A methionine lay on the open face of a beta sheet, its greasy side chain surrounded by valines, a threonine and a serine. That sheet belonged to our target, an HMA domain-containing protein from Actinomycetes.

The target sequence: MAENIDRTTVLKVSGLTCSNCVRHVSEELEEVEGVKNVSVILNKGGVSDVMVVSDVHLDDQALADAVDEAGNYTLEAIERDE

The starting design, an 84-residue minibinder: SEEYEDEELAEIIRKMKRKMKEVAKNKELSKDEIIKAFMDIEEESAEELQRKFAENREKWEKNRSILTREVKRELNRFLREYDS

Predicted structure:
Amino acid sequence: MAENIDRTTVLKVSGLTCSNCVRHVSEELEEVEGVKNVSVILNKGGVSDVMVVSDVHLDDQALADAVDEAGNYTLEAIERDE
Amino acid sequence: SEEYEDEELAEIIRKMKRKMKEVAKNKELSKDEIIKAFMDIEEESAEELQRKFAENREKWEKNRSILTREVKRELNRFLREYDS
């Protein structure tokens, strides 16, 4: 089984408004086990793209919990290649 | 499709892909450093896109989504090749 294949996951997140919001979301996501890198393309007033690179499959609940911990944001969707 | 409706988006993506290919060839960079560089290139490309479409929110949002998808495709390609 290819358990170590690196993955990219795009989170669609609303409610992000500034660099502090971006930093908080990035910090919480980086603490999820298996996450290597987080990049946020901020879209003020809309849905922002949060790209998460990992070396394992990331559980939907773990991602949702991280976003909730970062602040009052809404995880609208999780997009995977798999 | 690989054809983009917007020539300005197409140029941004072509430049982005060229930079990513150069980074991926750099033997002095680790896997993690290449991933970081790809993400930095994404941020630069998104900023250029935002400047070009600053006054057209619908077009900005559509083109940004296309950009995100292309970055994801390039990063996944790199990761598969690196681990093989």

Every structure and outcome here was predicted by computer, and none was checked by experiment.

The binder laid its second and third helices across the strands around that methionine, target Met51. A script chose the mutations, and each candidate was compared with the parent sequence, meaning the best design up to that point.

The first candidate combined V71E and K72R. Binder Val71 had rested on target Met51, while Lys72 lay against target Thr8 and Val10 and formed a salt bridge with Asp81. Predicted binding went down sharply, and no reliable complex emerged. Placing a charge against methionine was probably costly, though either mutation could have contributed.

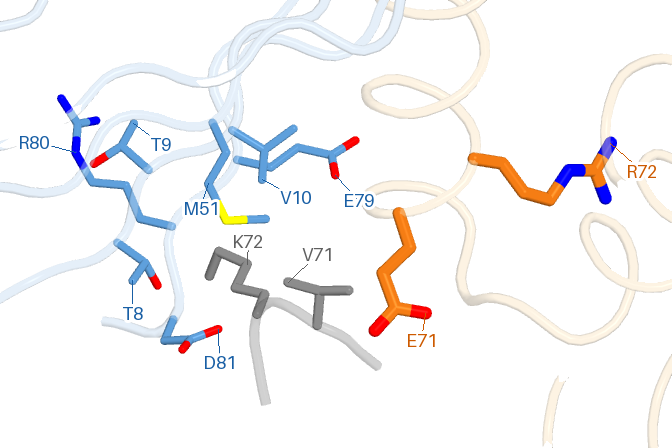
V71E and K72R overlaid on the parent pose near target Thr8, Met51 and Asp81, with old side chains gray, new ones orange and target residues blue. Only one of the repeated predictions is pictured each time, with dashes for its possible hydrogen bonds; the text follows the consensus of the predictions, so the two can differ.

Next came K36H and N76L. Binder Lys36 had grazed target Asn37, and Asn76 had hydrogen-bonded to target Thr8 and Asp81. This candidate fell far short of the parent sequence in predicted binding. Its placement was uncertain, but leucine's side chain cannot make those bonds, which may have mattered.

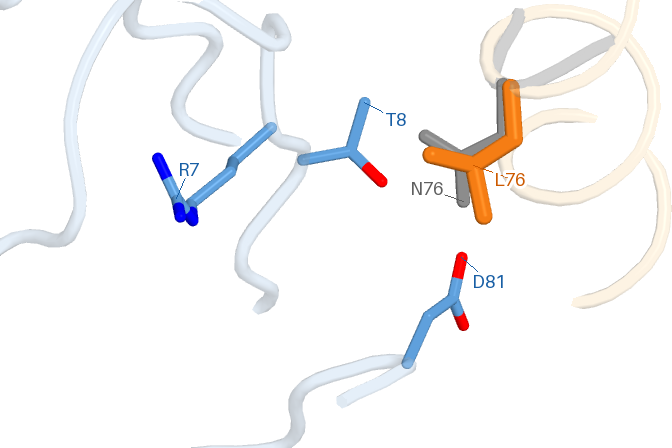
N76L overlaid on the parent pose beside target Arg7, Thr8 and Asp81.

V71K and L79F replaced the valine on target Met51 and a leucine on target Asp6. Together they made the design bind much worse in the prediction, with no dependable arrangement on the target. Both charges had now fared poorly at binder position 71, suggesting a nonpolar preference, though neither was tested alone.

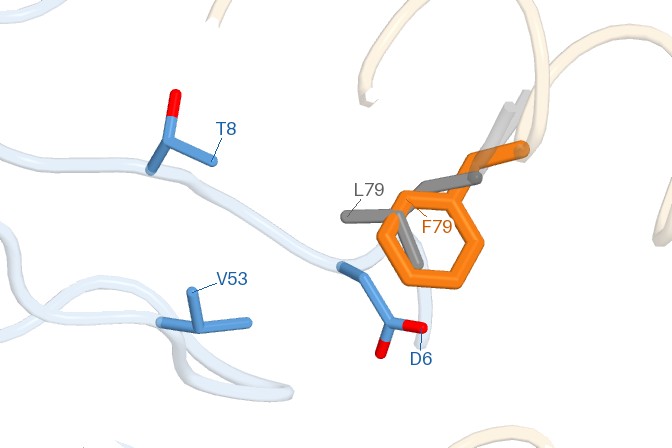
L79F overlaid on the parent pose near target Asp6, Thr8 and Val53.

Then came E61S and R64E. Binder Glu61 had hydrogen-bonded to target Asn43; Arg64 had touched target Ile41 and Asn43, bonded to the Val47 backbone and paired with Asp49. Predicted binding stayed about level, and the parent sequence was kept. The serine hardly reached Asn43, and the glutamate lay against Ile41 and the like-charged Asp49. The contacts did not explain this tolerance.

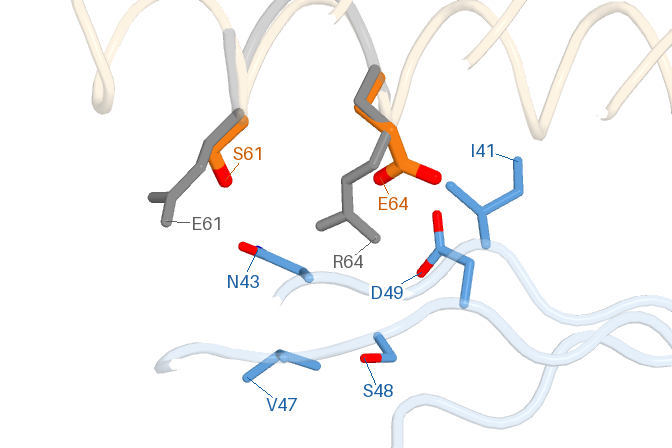
E61S and R64E beside target Ile41, Asn43 and Asp49.

K72M and L79D changed the lysine paired with target Asp81 and the leucine against target Asp6. This binder was predicted to underperform the parent sequence badly, and could not be placed with confidence. Losing a salt bridge and putting one acid beside another were both plausible causes.

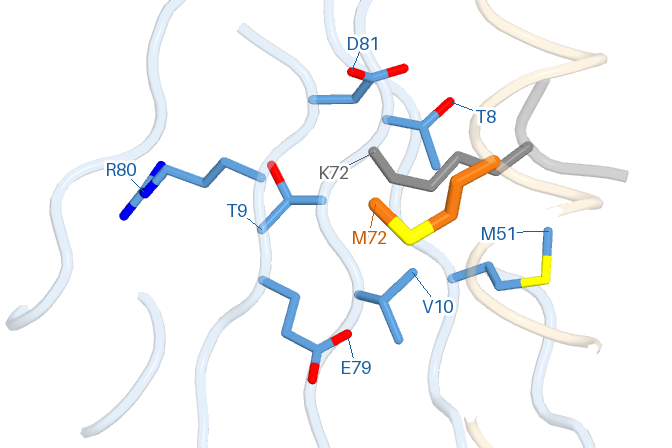
K72M near target Thr8, Val10 and Asp81.

K72D and L79R altered the same neighbors of target Asp81 and Asp6. These mutations made modelled binding much weaker, leaving no trustworthy complex. Arginine might have suited Asp6, but the new aspartate would probably have been repelled by Asp81.

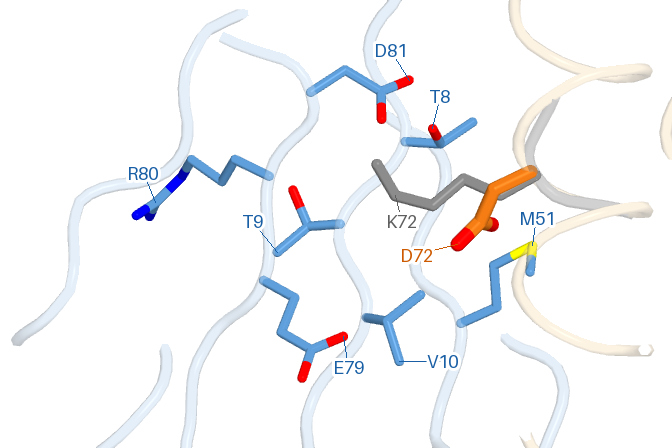
K72D overlaid on the parent pose near target Thr8, Glu79 and Asp81.

Now consider E42D with V71F. Binder Glu42 had hydrogen-bonded to target Ser39 and leaned on Ile41, while Val71 covered target Met51. Predicted binding went down. The shorter aspartate scarcely reached its partners; phenylalanine kept Met51, but binder Thr68 lost its packing against target Val10 and Asp49. Short reach, extra bulk or both could have been responsible.

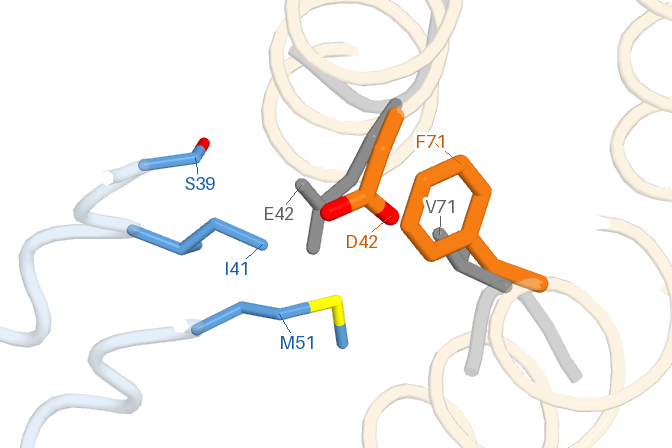
E42D and V71F with target Ser39, Ile41 and Met51.

E61D and L75H replaced the glutamate bonded to target Asn43 and a leucine resting on target Thr8. The candidate trailed the parent sequence by a wide margin in computed binding. With no convincing complex to inspect, I could only suspect that histidine was too polar for the leucine's place.

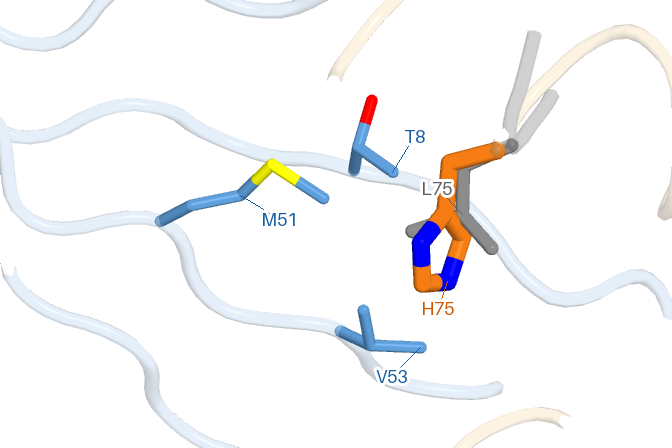
L75H near target Thr8, Met51 and Val53.

L75F changed only that leucine on target Thr8. It made the design bind worse in the prediction. The ring kept Thr8 and also reached target Met51 and Val53, so touching more was no guarantee of improvement. Perhaps its shape fitted less comfortably.

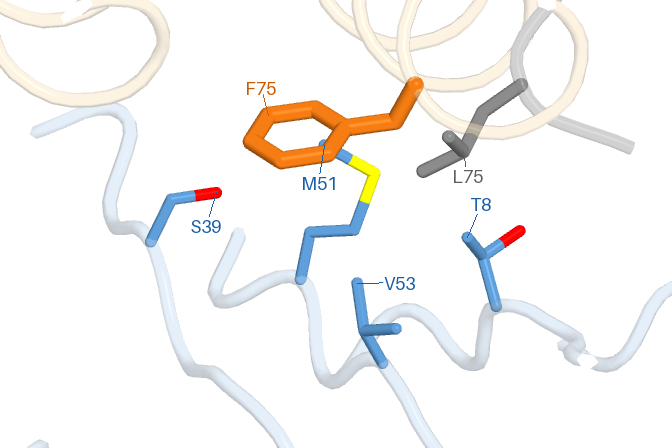
L75F among target Thr8, Met51 and Val53.

W60A removed the binder tryptophan that hydrogen-bonded to target Asn43. Expected binding dropped. Alanine made no lasting contact with the target, suggesting that the tryptophan's reach to this loop had been useful.

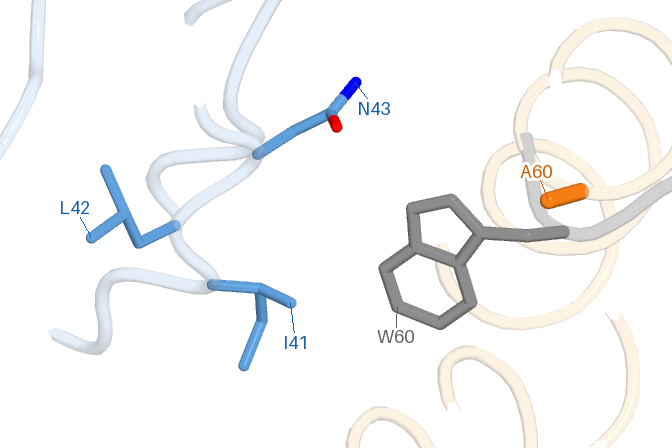
W60A beside target Ile41, Leu42 and Asn43.

L75Q returned to the leucine over target Thr8. This binder performed far below the parent sequence in predicted binding, and its position on the target was unresolved. Alongside histidine and phenylalanine, glutamine suggested that this spot favored a nonpolar side chain of moderate size.

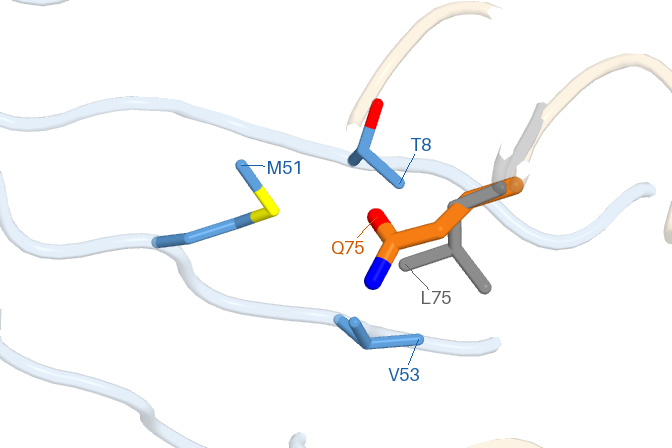
L75Q overlaid on the parent pose near target Thr8, Met51 and Val53.

E61R and L79F changed the binder's contacts with target Asn43 and Asp6, respectively. The pair made predicted binding worse. Arginine found no steady partner, phenylalanine lay against target Arg7 and Val53, and binder Trp60 and Arg64 lost contacts with Asn43. Loosening that loop might have contributed.

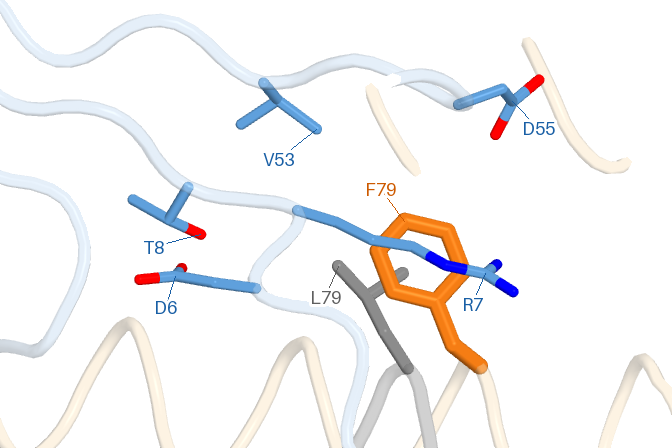
L79F near target Asp6, Arg7 and Val53.

A46V enlarged a binder alanine that sat on target Ile41. Computed binding essentially stayed put, and so did the parent sequence. Valine touched the same isoleucine, so there seemed to be room for it but little to gain.

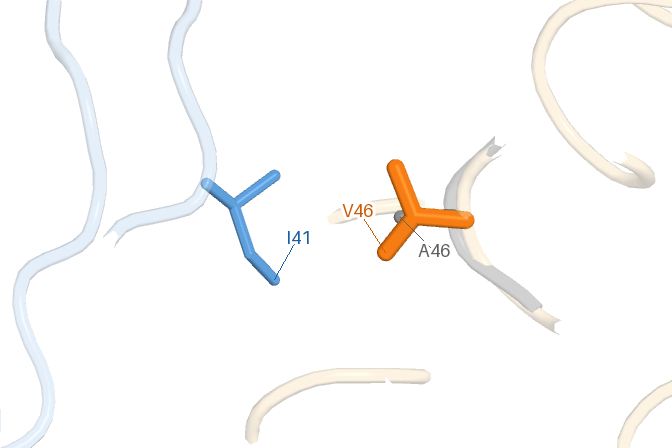
A46V beside target Ile41.

E43Q changed a binder glutamate that had no consistent target contact. The candidate outperformed the parent sequence in predicted binding and took its place. Glutamine hydrogen-bonded to target Ser39 and the backbone of Val40. An amide can donate hydrogen bonds where a charged carboxylate cannot, which probably suited this strand.

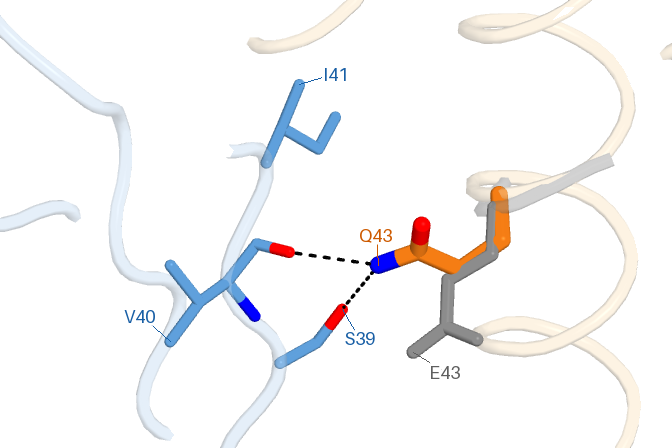
E43Q with target Ser39, Val40 and Ile41.

On that background came M39Q and K72H. Binder Met39 had rested on target Ser39; Lys72 had paired with target Asp6 and Asp81, bonded to Thr8 and touched Val10 and Arg80. Predicted binding fell steeply, with no credible docking arrangement. Histidine likely lacked lysine's reach and charge, though losing the methionine could also have hurt.

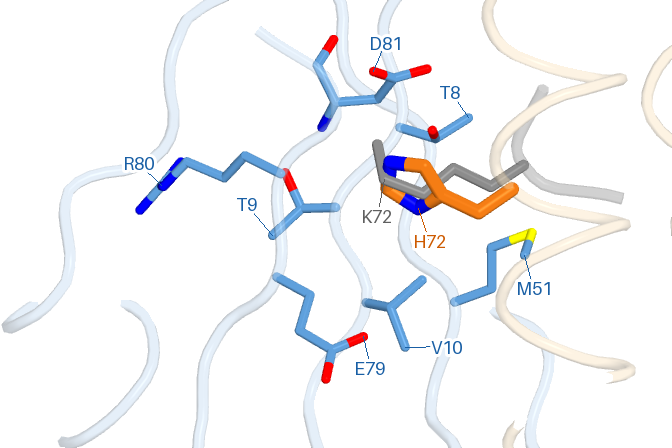
K72H near target Thr8, Val10, Arg80 and Asp81.

R57H and E61R replaced two binder residues hydrogen-bonded to target Asn43, with Arg57 also bonded to the target's Lys44 backbone. This candidate was predicted to bind far less well than the parent sequence. Histidine held no steady contact and the new arginine only brushed Asn43, again hinting that this loop mattered.

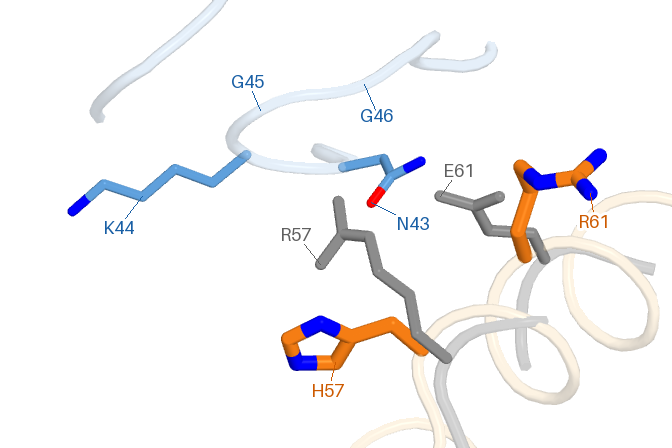
R57H and E61R beside target Asn43, Lys44 and Gly45.

S65H and N76D came together. Binder Ser65 had skimmed target Lys12 and Asp49, while Asn76 hydrogen-bonded to target Asp6 and Thr8. The mutations made modelled binding better, and both joined E43Q in the parent sequence. Histidine bonded to Lys12, and aspartate retained a bond to Thr8. Adding one polar contact while preserving another may have helped, but their contributions were not separated.

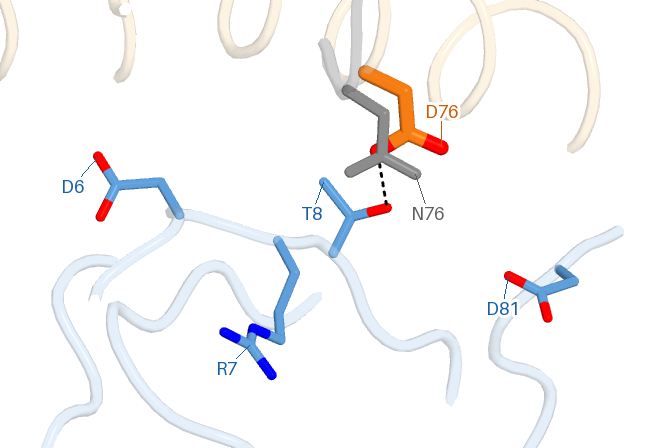
N76D near target Asp6, Arg7, Thr8 and Asp81.

L79K replaced the leucine now lying against target Asp6 and Arg7. Predicted binding went down a long way. Lysine still touched Asp6 and gained a bond to the target's Ser54 backbone, but binder Lys72 lost a bond to target Thr8. Leucine's nonpolar packing was apparently worth more than the new hydrogen bond.

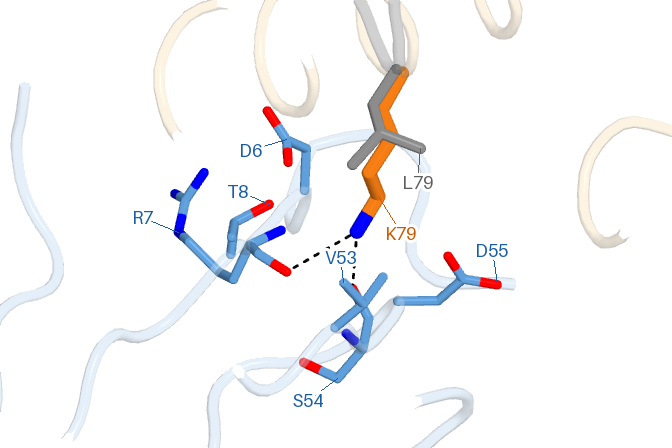
L79K among target Asp6, Arg7 and Ser54.

E42K and D83R reversed two charges. Binder Glu42 had contacted target Ser39 and Ile41, and Asp83 had sat near the like-charged target Asp6. This candidate beat the parent sequence in predicted binding, and both mutations were kept. Lysine preserved the Ser39 bond and Ile41 packing, while arginine just grazed target Ile5. Relief of repulsion was a plausible reason, although neither mutation was tested alone.

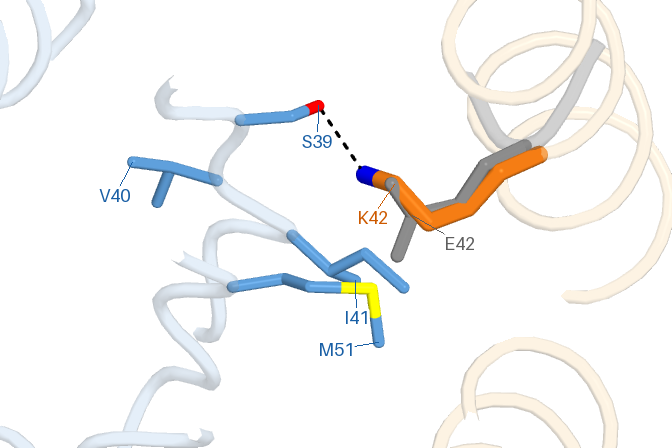
E42K beside target Ser39, Val40, Ile41 and Met51.

That candidate was the best overall. It carried E42K, E43Q, S65H, N76D and D83R, had a confidently modelled interface, and was predicted to bind far better than the starting design.

Its sequence: SEEYEDEELAEIIRKMKRKMKEVAKNKELSKDEIIKAFMDIKQESAEELQRKFAENREKWEKNRHILTREVKRELDRFLREYRS

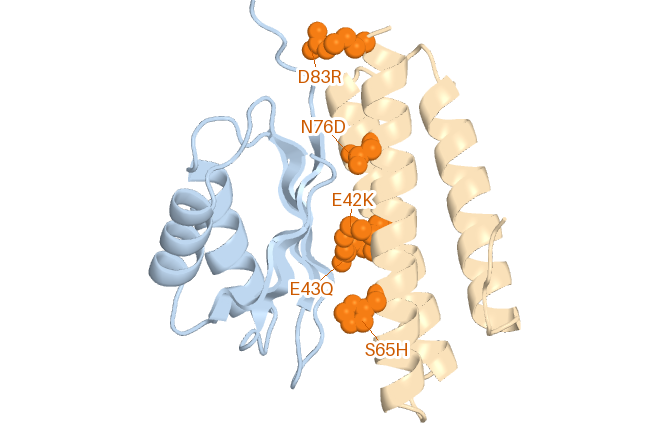
The final complex, with the target pale blue, the binder pale orange and the side chains that differ from the start as orange spheres.

So what did this target want? The predictions favored modest nonpolar side chains along the binder's third helix: Val71 on target Met51, Leu75 on target Thr8, and Leu79 against target Asp6 and Arg7. Single mutations supported both leucines. On the second helix, binder Ile35, Met39 and Ala46 added packing, with valine also tolerated at 46.

Around that patch, the predictions favored polar groups that could reach their partners. The clearest were binder Gln43, bonding to target Ser39 and the Val40 backbone, and binder Trp60, bonding to target Asn43. Paired mutations gave softer support for binder Lys72 and a small polar residue at 76, both by target Thr8, for histidine at 65 by target Lys12, for a long side chain at 42, and for removing the acid at 83.

What the predictions argued against was charge at binder positions 71 and 79, polar or aromatic replacements at 75, and stripping contacts from the target's Asn43 loop. Every candidate that replaced binder Lys72, even with arginine, also fared much worse, although always with a second mutation. Overall, they favored keeping the nonpolar center intact and adding hydrogen bonds at its edges.